The target is the HicA toxin of a toxin-antitoxin system from Acidobacteriaceae.

Target sequence: MKVPRSVNGIDFANHLIRRWHFVELRQTGSHIIVRTETPSRRTLSIPAHKPLRSGTFQDLLDDVAHHKGLSREDVLRDL

Starting nanobody, numbered sequentially along the chain: QVQLQESGGGLVQTGGSLRLSCKASGRTSSINTTAWSRQAPGKQREFVASILSSDGFTYYSGSVKGRFTVSRDNAKETVYLQMNDLKPEDSAVYYCAAIVLEERGTLLRLIAYWGRGTQVTVSS

Predicted complex (target, then binder):
Amino acid sequence: MKVPRSVNGIDFANHLIRRWHFVELRQTGSHIIVRTETPSRRTLSIPAHKPLRSGTFQDLLDDVAHHKGLSREDVLRDL
Amino acid sequence: QVQLQESGGGLVQTGGSLRLSCKASGRTSSINTTAWSRQAPGKQREFVASILSSDGFTYYSGSVKGRFTVSRDNAKETVYLQMNDLKPEDSAVYYCAAIVLEERGTLLRLIAYWGRGTQVTVSS
């Protein structure tokens, strides 16, 4: 059974930028707005919490994995 | 700064193969990702495939997965796109892009350098 990881919001955003074709659009208050064009356009709002709350992190991770057609493990590689 | 030169395009029959090359020069050690995109007349540019410099992880669009393979030869500073089982809908100008990351405060920023493109035409 996989244990949820404790990840800062900024670090997760940078991970997506580095590995998964996301770009930062802006930071609005306590959220980082990132967008990918692959496989289609999708925007995420990532709270800049240190760390992300577990439920929020799981939801963001699932969103990316589903959109990209990847497993959770693939999305998290090298995080 | 990074410069890219695509080559290997041409005319091929349906079912045929081509190998595209993307040769990089300049600050090539700074490249985080090399990607292939394509654009057919009247359509938006679409992602085709990418390869990460760090560990060679590859990612493909659904329309080419299983038919195209991206690979890298570091000694030649060249990324290849092997295109097999080509179809008329694969006809497009193919572009390579080098993605460089820049630290800006705490967030990373992408800088993309694009090649001029190479035409691929697949006849029926």
């Amino acid at each position: 059974m996989k244990v949820p990881r404790s990840v800062n919001g900024i670090d997760f955003a940078n991970h997506l930028i580095r590995r998964w074709h996301f770009v930062e659009l802006r930071q609005t208050g306590s959220h980082i707005i990132v967008r990918t064009e692959t496989p289609s356009r999708r925007t995420l709002s990532i709270p800049a919490h240190k760390p992300l709350r577990s439920g929020t992190f799981q939801d963001l991770l699932d969103d990316v994995a589903h959109h990209k057609g990847l497993s959770r493990e693939d999305v998290l590689r090298d995080l | 700064q990074v410069q890219l030169q695509e080559s290997g395009g041409g005319l091929v029959q349906t079912g045929g193969s081509l190998r595209l090359s993307c040769k990089a020069s300049g600050r090539t050690s700074s490249i985080n990702t090399t990607a292939w995109s394509r654009q057919a007349p009247g359509k938006q540019r679409e992602f085709v495939a990418s390869i990460l410099s760090s560990d060679g992880f590859t990612y493909y669009s659904g329309s080419v997965k299983g038919r195209f393979t991206v690979s890298r030869d570091n000694a030649k500073e060249t990324v290849y796109l092997q295109m097999n089982d080509l179809k008329p809908e694969d006809s497009a100008v193919y572009y390579c892009a080098a993605i460089v990351l820049e630290e800006r405060g705490t967030l990373l920023r992408l800088i993309a350098y694009w090649g001029r493109g190479t035409q691929v035409t697949v006849s029926s």

All structures and changes in binding are computed, not measured.

## Design 1

N32Y+F57N is predicted to be highly detrimental to binding. In the parent (the best design so far), binder Asn32 in CDR1 hydrogen-bonds to the backbone of target Arg18, and Phe57 in CDR2 rests against target Trp20. The variant cannot be placed reliably, so crowding at 32 and loss of the ring at 57 are both only possible causes.

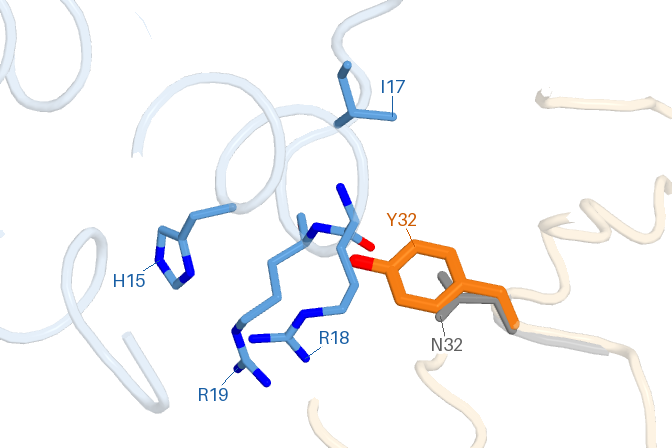
N32Y overlaid on the parent's pose, with the old side chain gray, the new one orange, and target His15, Ile17, Arg18 and Arg19 blue. Throughout, dashed lines are the polar contacts of just the one model drawn; a bond that most other predictions lack is treated as absent in the text.

## Design 2

With L108R, predicted affinity falls sharply. Binder Leu108 in CDR3 lies against target Asn14 and hydrogen-bonds to it through its own backbone. No dependable complex emerges for the variant, but a positive charge may be unwelcome so near target Arg18.

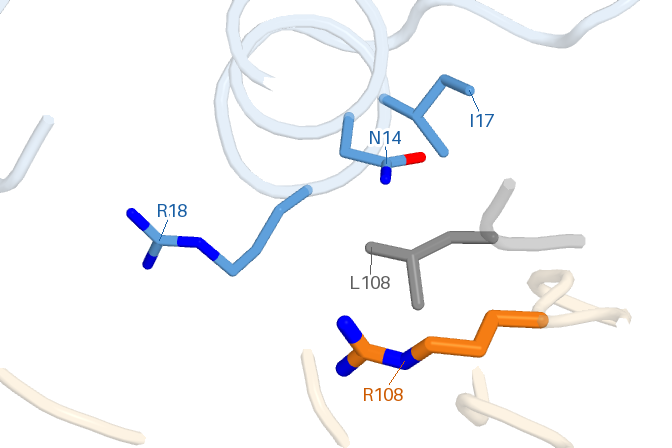
L108R overlaid on the parent's pose, beside target Asn14, Ile17 and Arg18.

## Design 3

Here N32Y+T33K is examined, and modelled binding is greatly diminished. The swaps replace Asn32, which bonds to the target's Arg18 backbone, and put a positive charge where Thr33 only grazes that arginine. The binding mode becomes uncertain. Both designs containing Tyr32 fare badly, although neither isolates it.

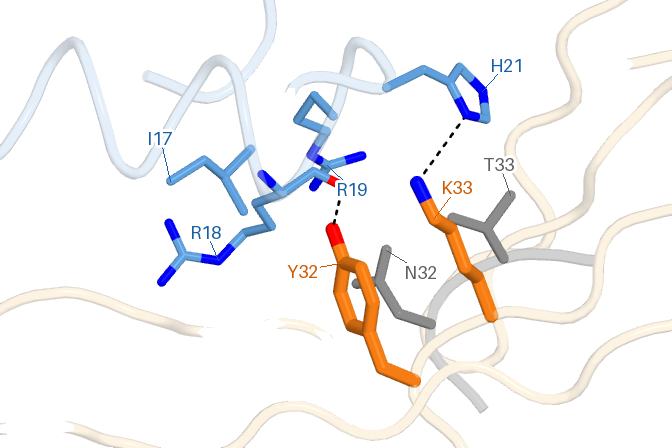
N32Y+T33K with target Ile17, Arg18, Arg19 and His21.

## Design 4

For predicted binding, S50D is detrimental. Binder Ser50 in CDR2 hydrogen-bonds to target His21, and aspartate keeps that bond while adding packing. Elsewhere, binder Leu110 loses contact with target Val23. That loss, or the cost of partly burying a charge, may outweigh the gain.

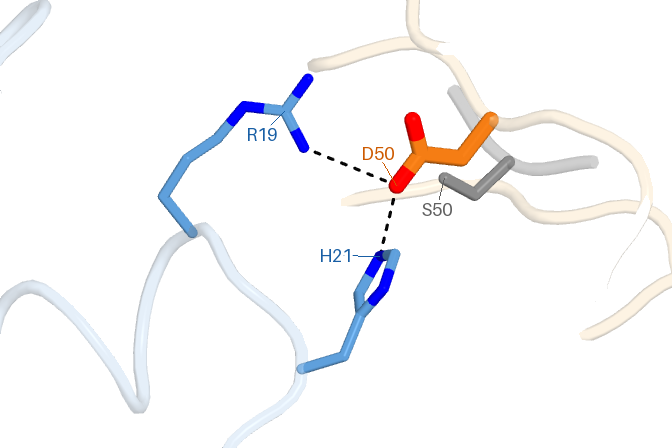
S50D with target Arg19 and His21.

## Design 5

D55Y+F57D sends computed affinity far down. In the parent's CDR2, Asp55 forms a salt bridge with target Arg19, and Phe57 meets target Trp20. The swaps remove the charge behind the former contact and the ring behind the latter. Either could matter, and the variant's placement is too uncertain to say more.

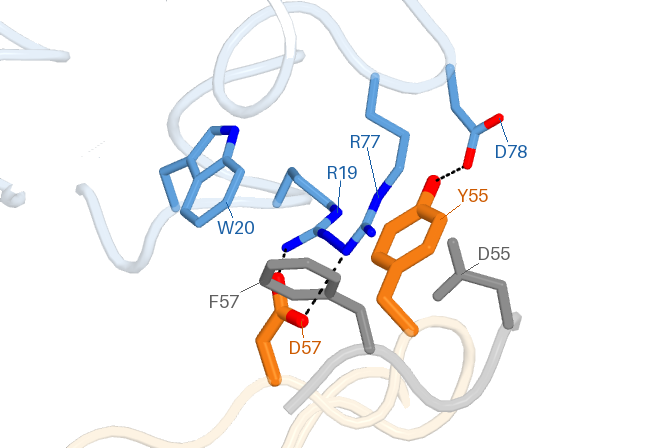
D55Y+F57D with target Arg19, Trp20, Arg77 and Asp78.

## Design 6

This design carries L101D, which greatly weakens predicted binding. Binder Leu101 in CDR3 leans on target Arg18. Aspartate might seem a natural partner for arginine, yet no reliable complex results. The position may depend on nonpolar contact along the arginine side chain, which a short, charged residue supplies poorly.

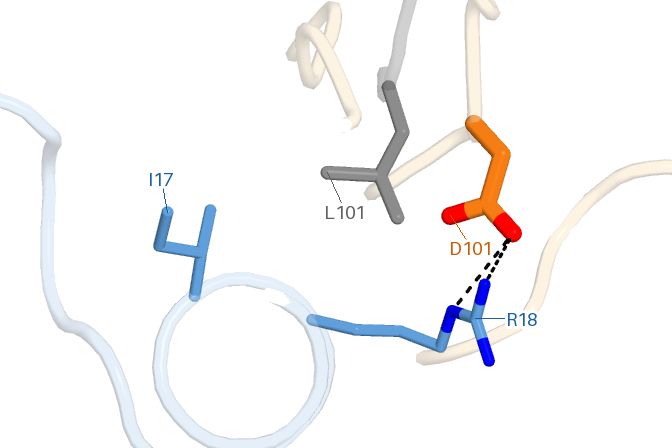
L101D with target Ile17 and Arg18.

## Design 7

L52R+F57I is computed to be very harmful to binding. The parent's Leu52 in CDR2 sits against target Arg19, so arginine here could bring like charges together. Isoleucine at 57 also removes the aromatic face offered to target Trp20. The variant has no trustworthy pose, and the two effects cannot be separated.

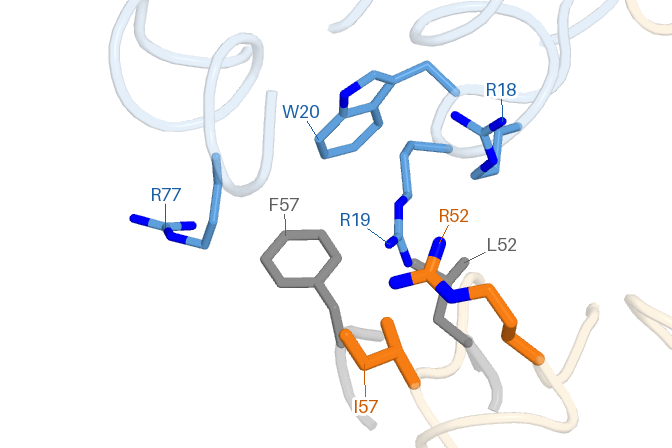
L52R+F57I with target Arg18, Arg19, Trp20 and Arg77.

## Design 8

With D55E, predicted affinity drops steeply. Like aspartate, the longer glutamate forms a salt bridge with target Arg19 and lies near the negative charge of target Asp78. Binder Tyr59 and Leu108 even gain packing against target Lys68 and Arg18, respectively. These contacts do not explain the drop.

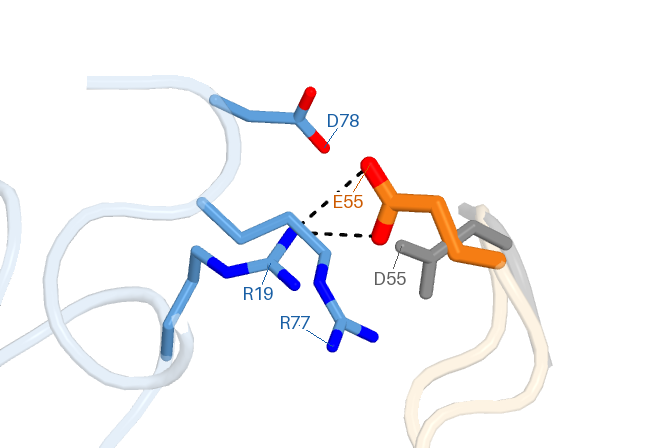
D55E with target Arg19, Arg77 and Asp78.

## Design 9

Here L52I+F57Y is examined, and modelled binding is enhanced. Ile52 preserves leucine's contact with target Arg19, while Tyr57 keeps a ring against target Trp20 and also reaches target Arg77. Binder Asp55 no longer sits close to target Asp78. Broader packing and reduced repulsion could both contribute, and the swaps are carried forward together as the new parent.

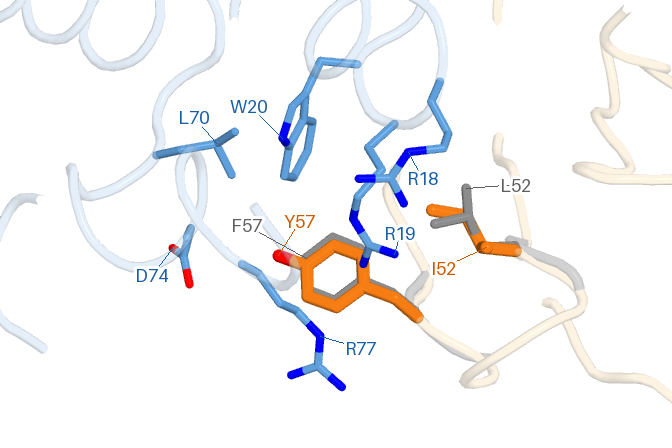
L52I+F57Y with target Arg18, Arg19, Trp20, Leu70, Asp74 and Arg77.

## Design 10

For predicted binding, T33I is severely detrimental. Binder Thr33 only brushes target Arg18 and His21, yet the variant cannot be docked with confidence. Such light contact does not account for the result, though the site may have little room for a larger side chain.

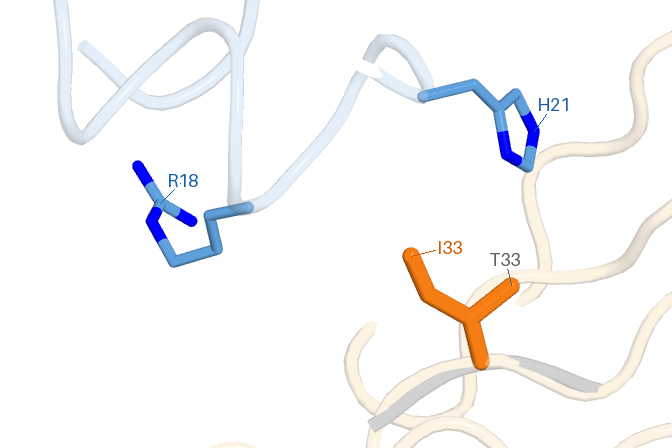
T33I overlaid on the parent's pose, beside target Arg18 and His21.

## Design 11

With S50H, computed affinity rises. Histidine retains serine's hydrogen bond to target His21 and also packs against it, while binder Tyr57 gains a hydrogen bond to target Asp74. Aspartate made the same kinds of contact with His21, so histidine's advantage may lie in its largely uncharged ring. This design becomes the parent.

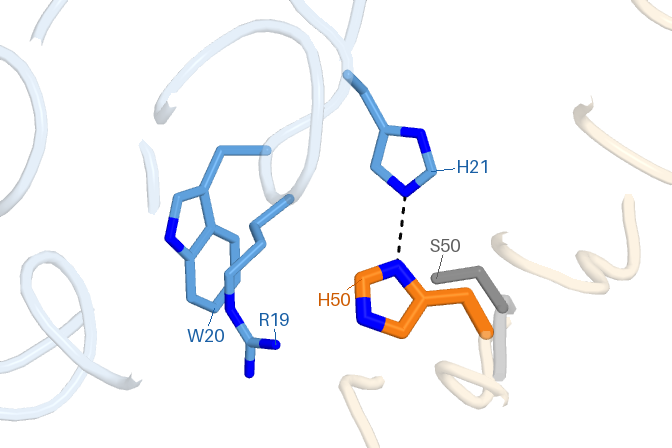
S50H with target Arg19, Trp20 and His21.

## Design 12

This design carries Y57F, which leaves predicted binding about the same. Phenylalanine still meets target Trp20 and Arg77, and packing replaces the hydrogen bond to target Asp74. Binder His50 and Tyr59 gain contact with target Trp20 and Lys68, respectively. The hydroxyl thus appears dispensable, or its loss is compensated. The parent keeps Tyr57.

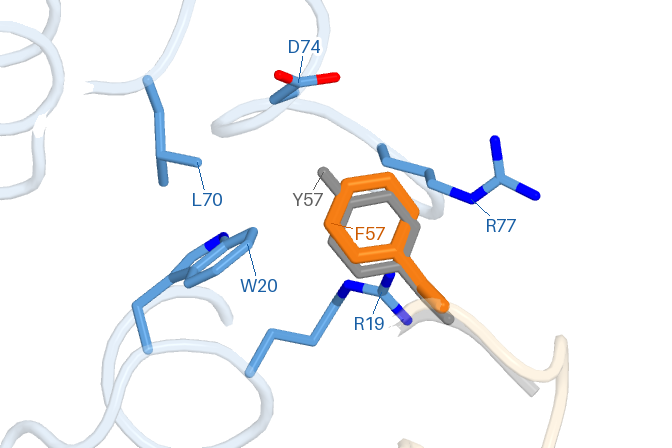
Y57F with target Arg19, Trp20, Leu70, Asp74 and Arg77.

## Design 13

L110P is predicted to be beneficial for binding. In the parent, Leu110 in CDR3 touches target Ile17, whereas proline covers both Ile17 and Val23. Binder His50 also gains packing against target Trp20. Proline's compact ring may fit this hydrophobic patch better or stiffen the loop in a useful shape. The swap joins the parent.

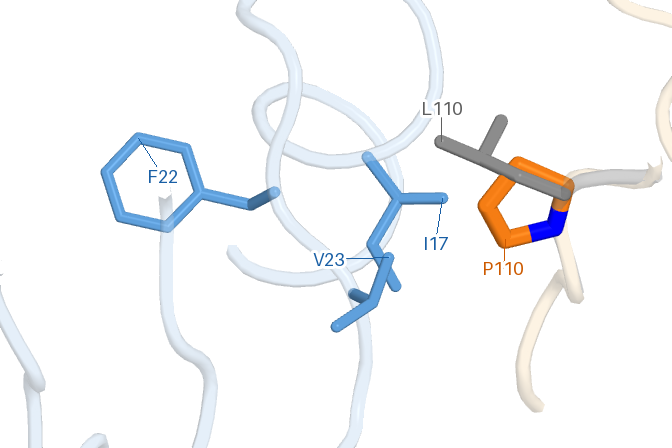
L110P with target Ile17, Phe22 and Val23.

## Design 14

With L101A, modelled affinity goes down. Leucine rests on target Arg18, but alanine makes no lasting contact with the target. Together with L101D, this suggests that the position needs a nonpolar side chain long enough to reach the arginine.

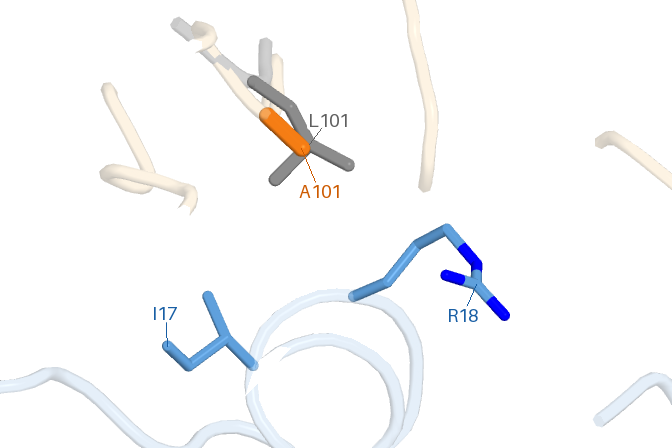
L101A with target Ile17 and Arg18.

## Design 15

Here Y59R is examined, and predicted binding is diminished. The parent's Tyr59 in CDR2 lies against target Trp20, Lys68 and Leu70 and hydrogen-bonds to the Lys68 backbone. Arginine keeps all but the Leu70 contact. Binder His50 also loses its packing against target Trp20, and binder Tyr57 its bond to target Asp74, suggesting that the ring at 59 supports neighbouring contacts.

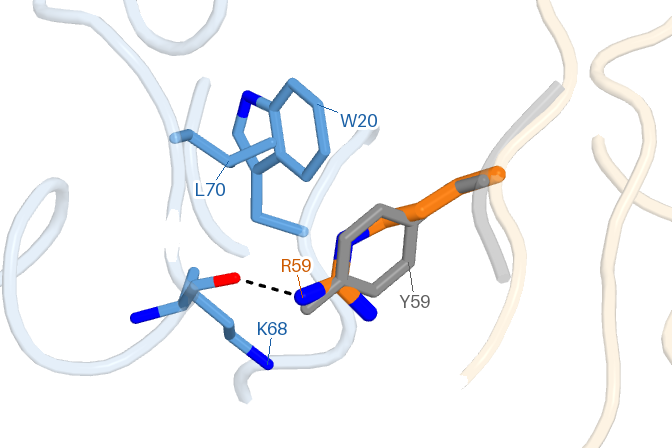
Y59R with target Trp20, Lys68 and Leu70.

## Design 16

For computed binding, I52F+T106L is detrimental. Phe52 keeps isoleucine's contact with target Arg19 and extends to target Arg18. In CDR3, Leu106 packs against target Ile10 as threonine does, and its backbone still bonds to target Asn14. The contacts offer no clear explanation, and neither swap can be blamed alone.

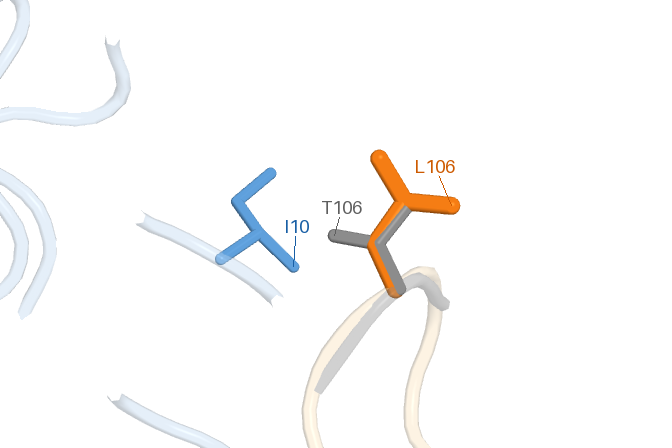
T106L with target Ile10.

## Design 17

With S54G+L101Y, predicted affinity falls a long way. Ser54 in CDR2 only skims target Arg19 and Asp78, and glycine holds no stable contact. Tyr101 extends leucine's packing from target Arg18 to Ile17 and hydrogen-bonds to both backbones, while binder Leu108 gains contact with Arg18.

However, binder Asn32 loses its bond to the Arg18 backbone, and binder His50 and Pro110 part from target Trp20 and Ile17, respectively. The bulky tyrosine may make its contacts at the expense of existing ones, although added flexibility from Gly54 cannot be excluded.

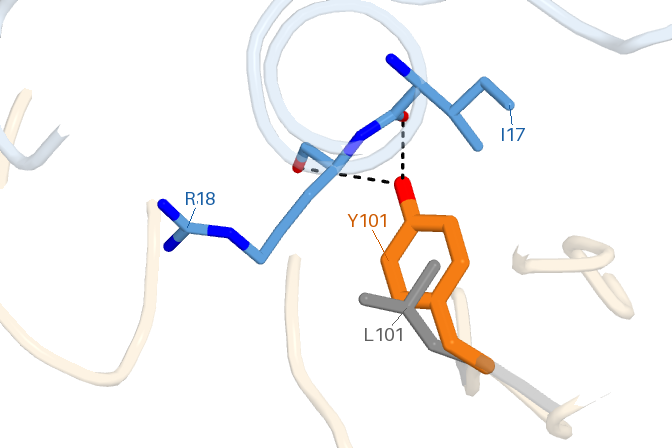
L101Y with target Ile17 and Arg18.

## Final design

The best is design 13, which carries S50H+L52I+F57Y+L110P. It is predicted to bind far better than the starting nanobody, and its interface is modelled with confidence.

Final sequence: QVQLQESGGGLVQTGGSLRLSCKASGRTSSINTTAWSRQAPGKQREFVAHIISSDGYTYYSGSVKGRFTVSRDNAKETVYLQMNDLKPEDSAVYYCAAIVLEERGTLLRPIAYWGRGTQVTVSS

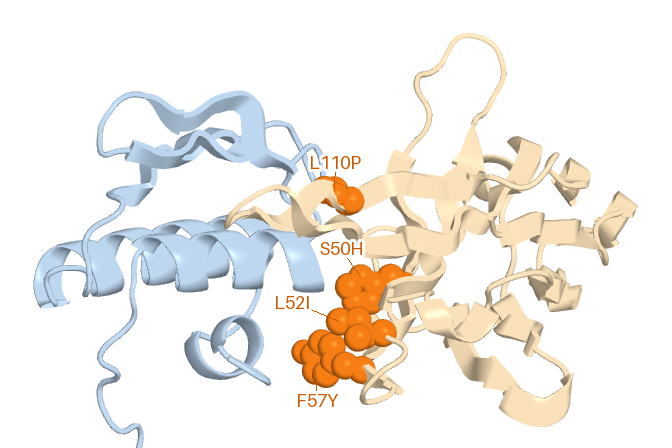
The final complex, with the target pale blue, the binder pale orange and the S50H+L52I+F57Y+L110P side chains as orange spheres.

## What the predictions favor

Around target Trp20 and His21, the predictions favor aromatic side chains from CDR2. Histidine at binder position 50 contacts both residues, tyrosine or phenylalanine at 57 spans target Trp20 and Arg77, and tyrosine at 59 reaches target Lys68 and Leu70. Beside them, the best design has an aliphatic residue at 52 against target Arg19, and aspartate at 55 forming salt bridges with target Arg19 and Arg77. Framework Phe47, never varied, adds packing against target His21 and Thr38.

From CDR3, the predictions favor nonpolar side chains of moderate size: Leu101 on target Arg18, Leu108 on target Asn14, and Pro110 on target Ile17 and Val23. The binder's backbone at 106 and 108 bonds to target Asn14, and its unvaried Leu107 meets target Glu24 and Ile32. In CDR1, they favor keeping the small, polar Asn32 and Thr33 beside target Arg18.

Single swaps argue against aspartate at binder positions 50 or 101, arginine at 59 or 108, alanine at 101, isoleucine at 33 and even glutamate at 55. Paired swaps argue less directly against losing the ring at 57 or adding one at 32, 52 or 101. Neither an opposite charge nor an extra contact ensures better predicted binding, and the favored swaps are those that preserve existing packing while extending it.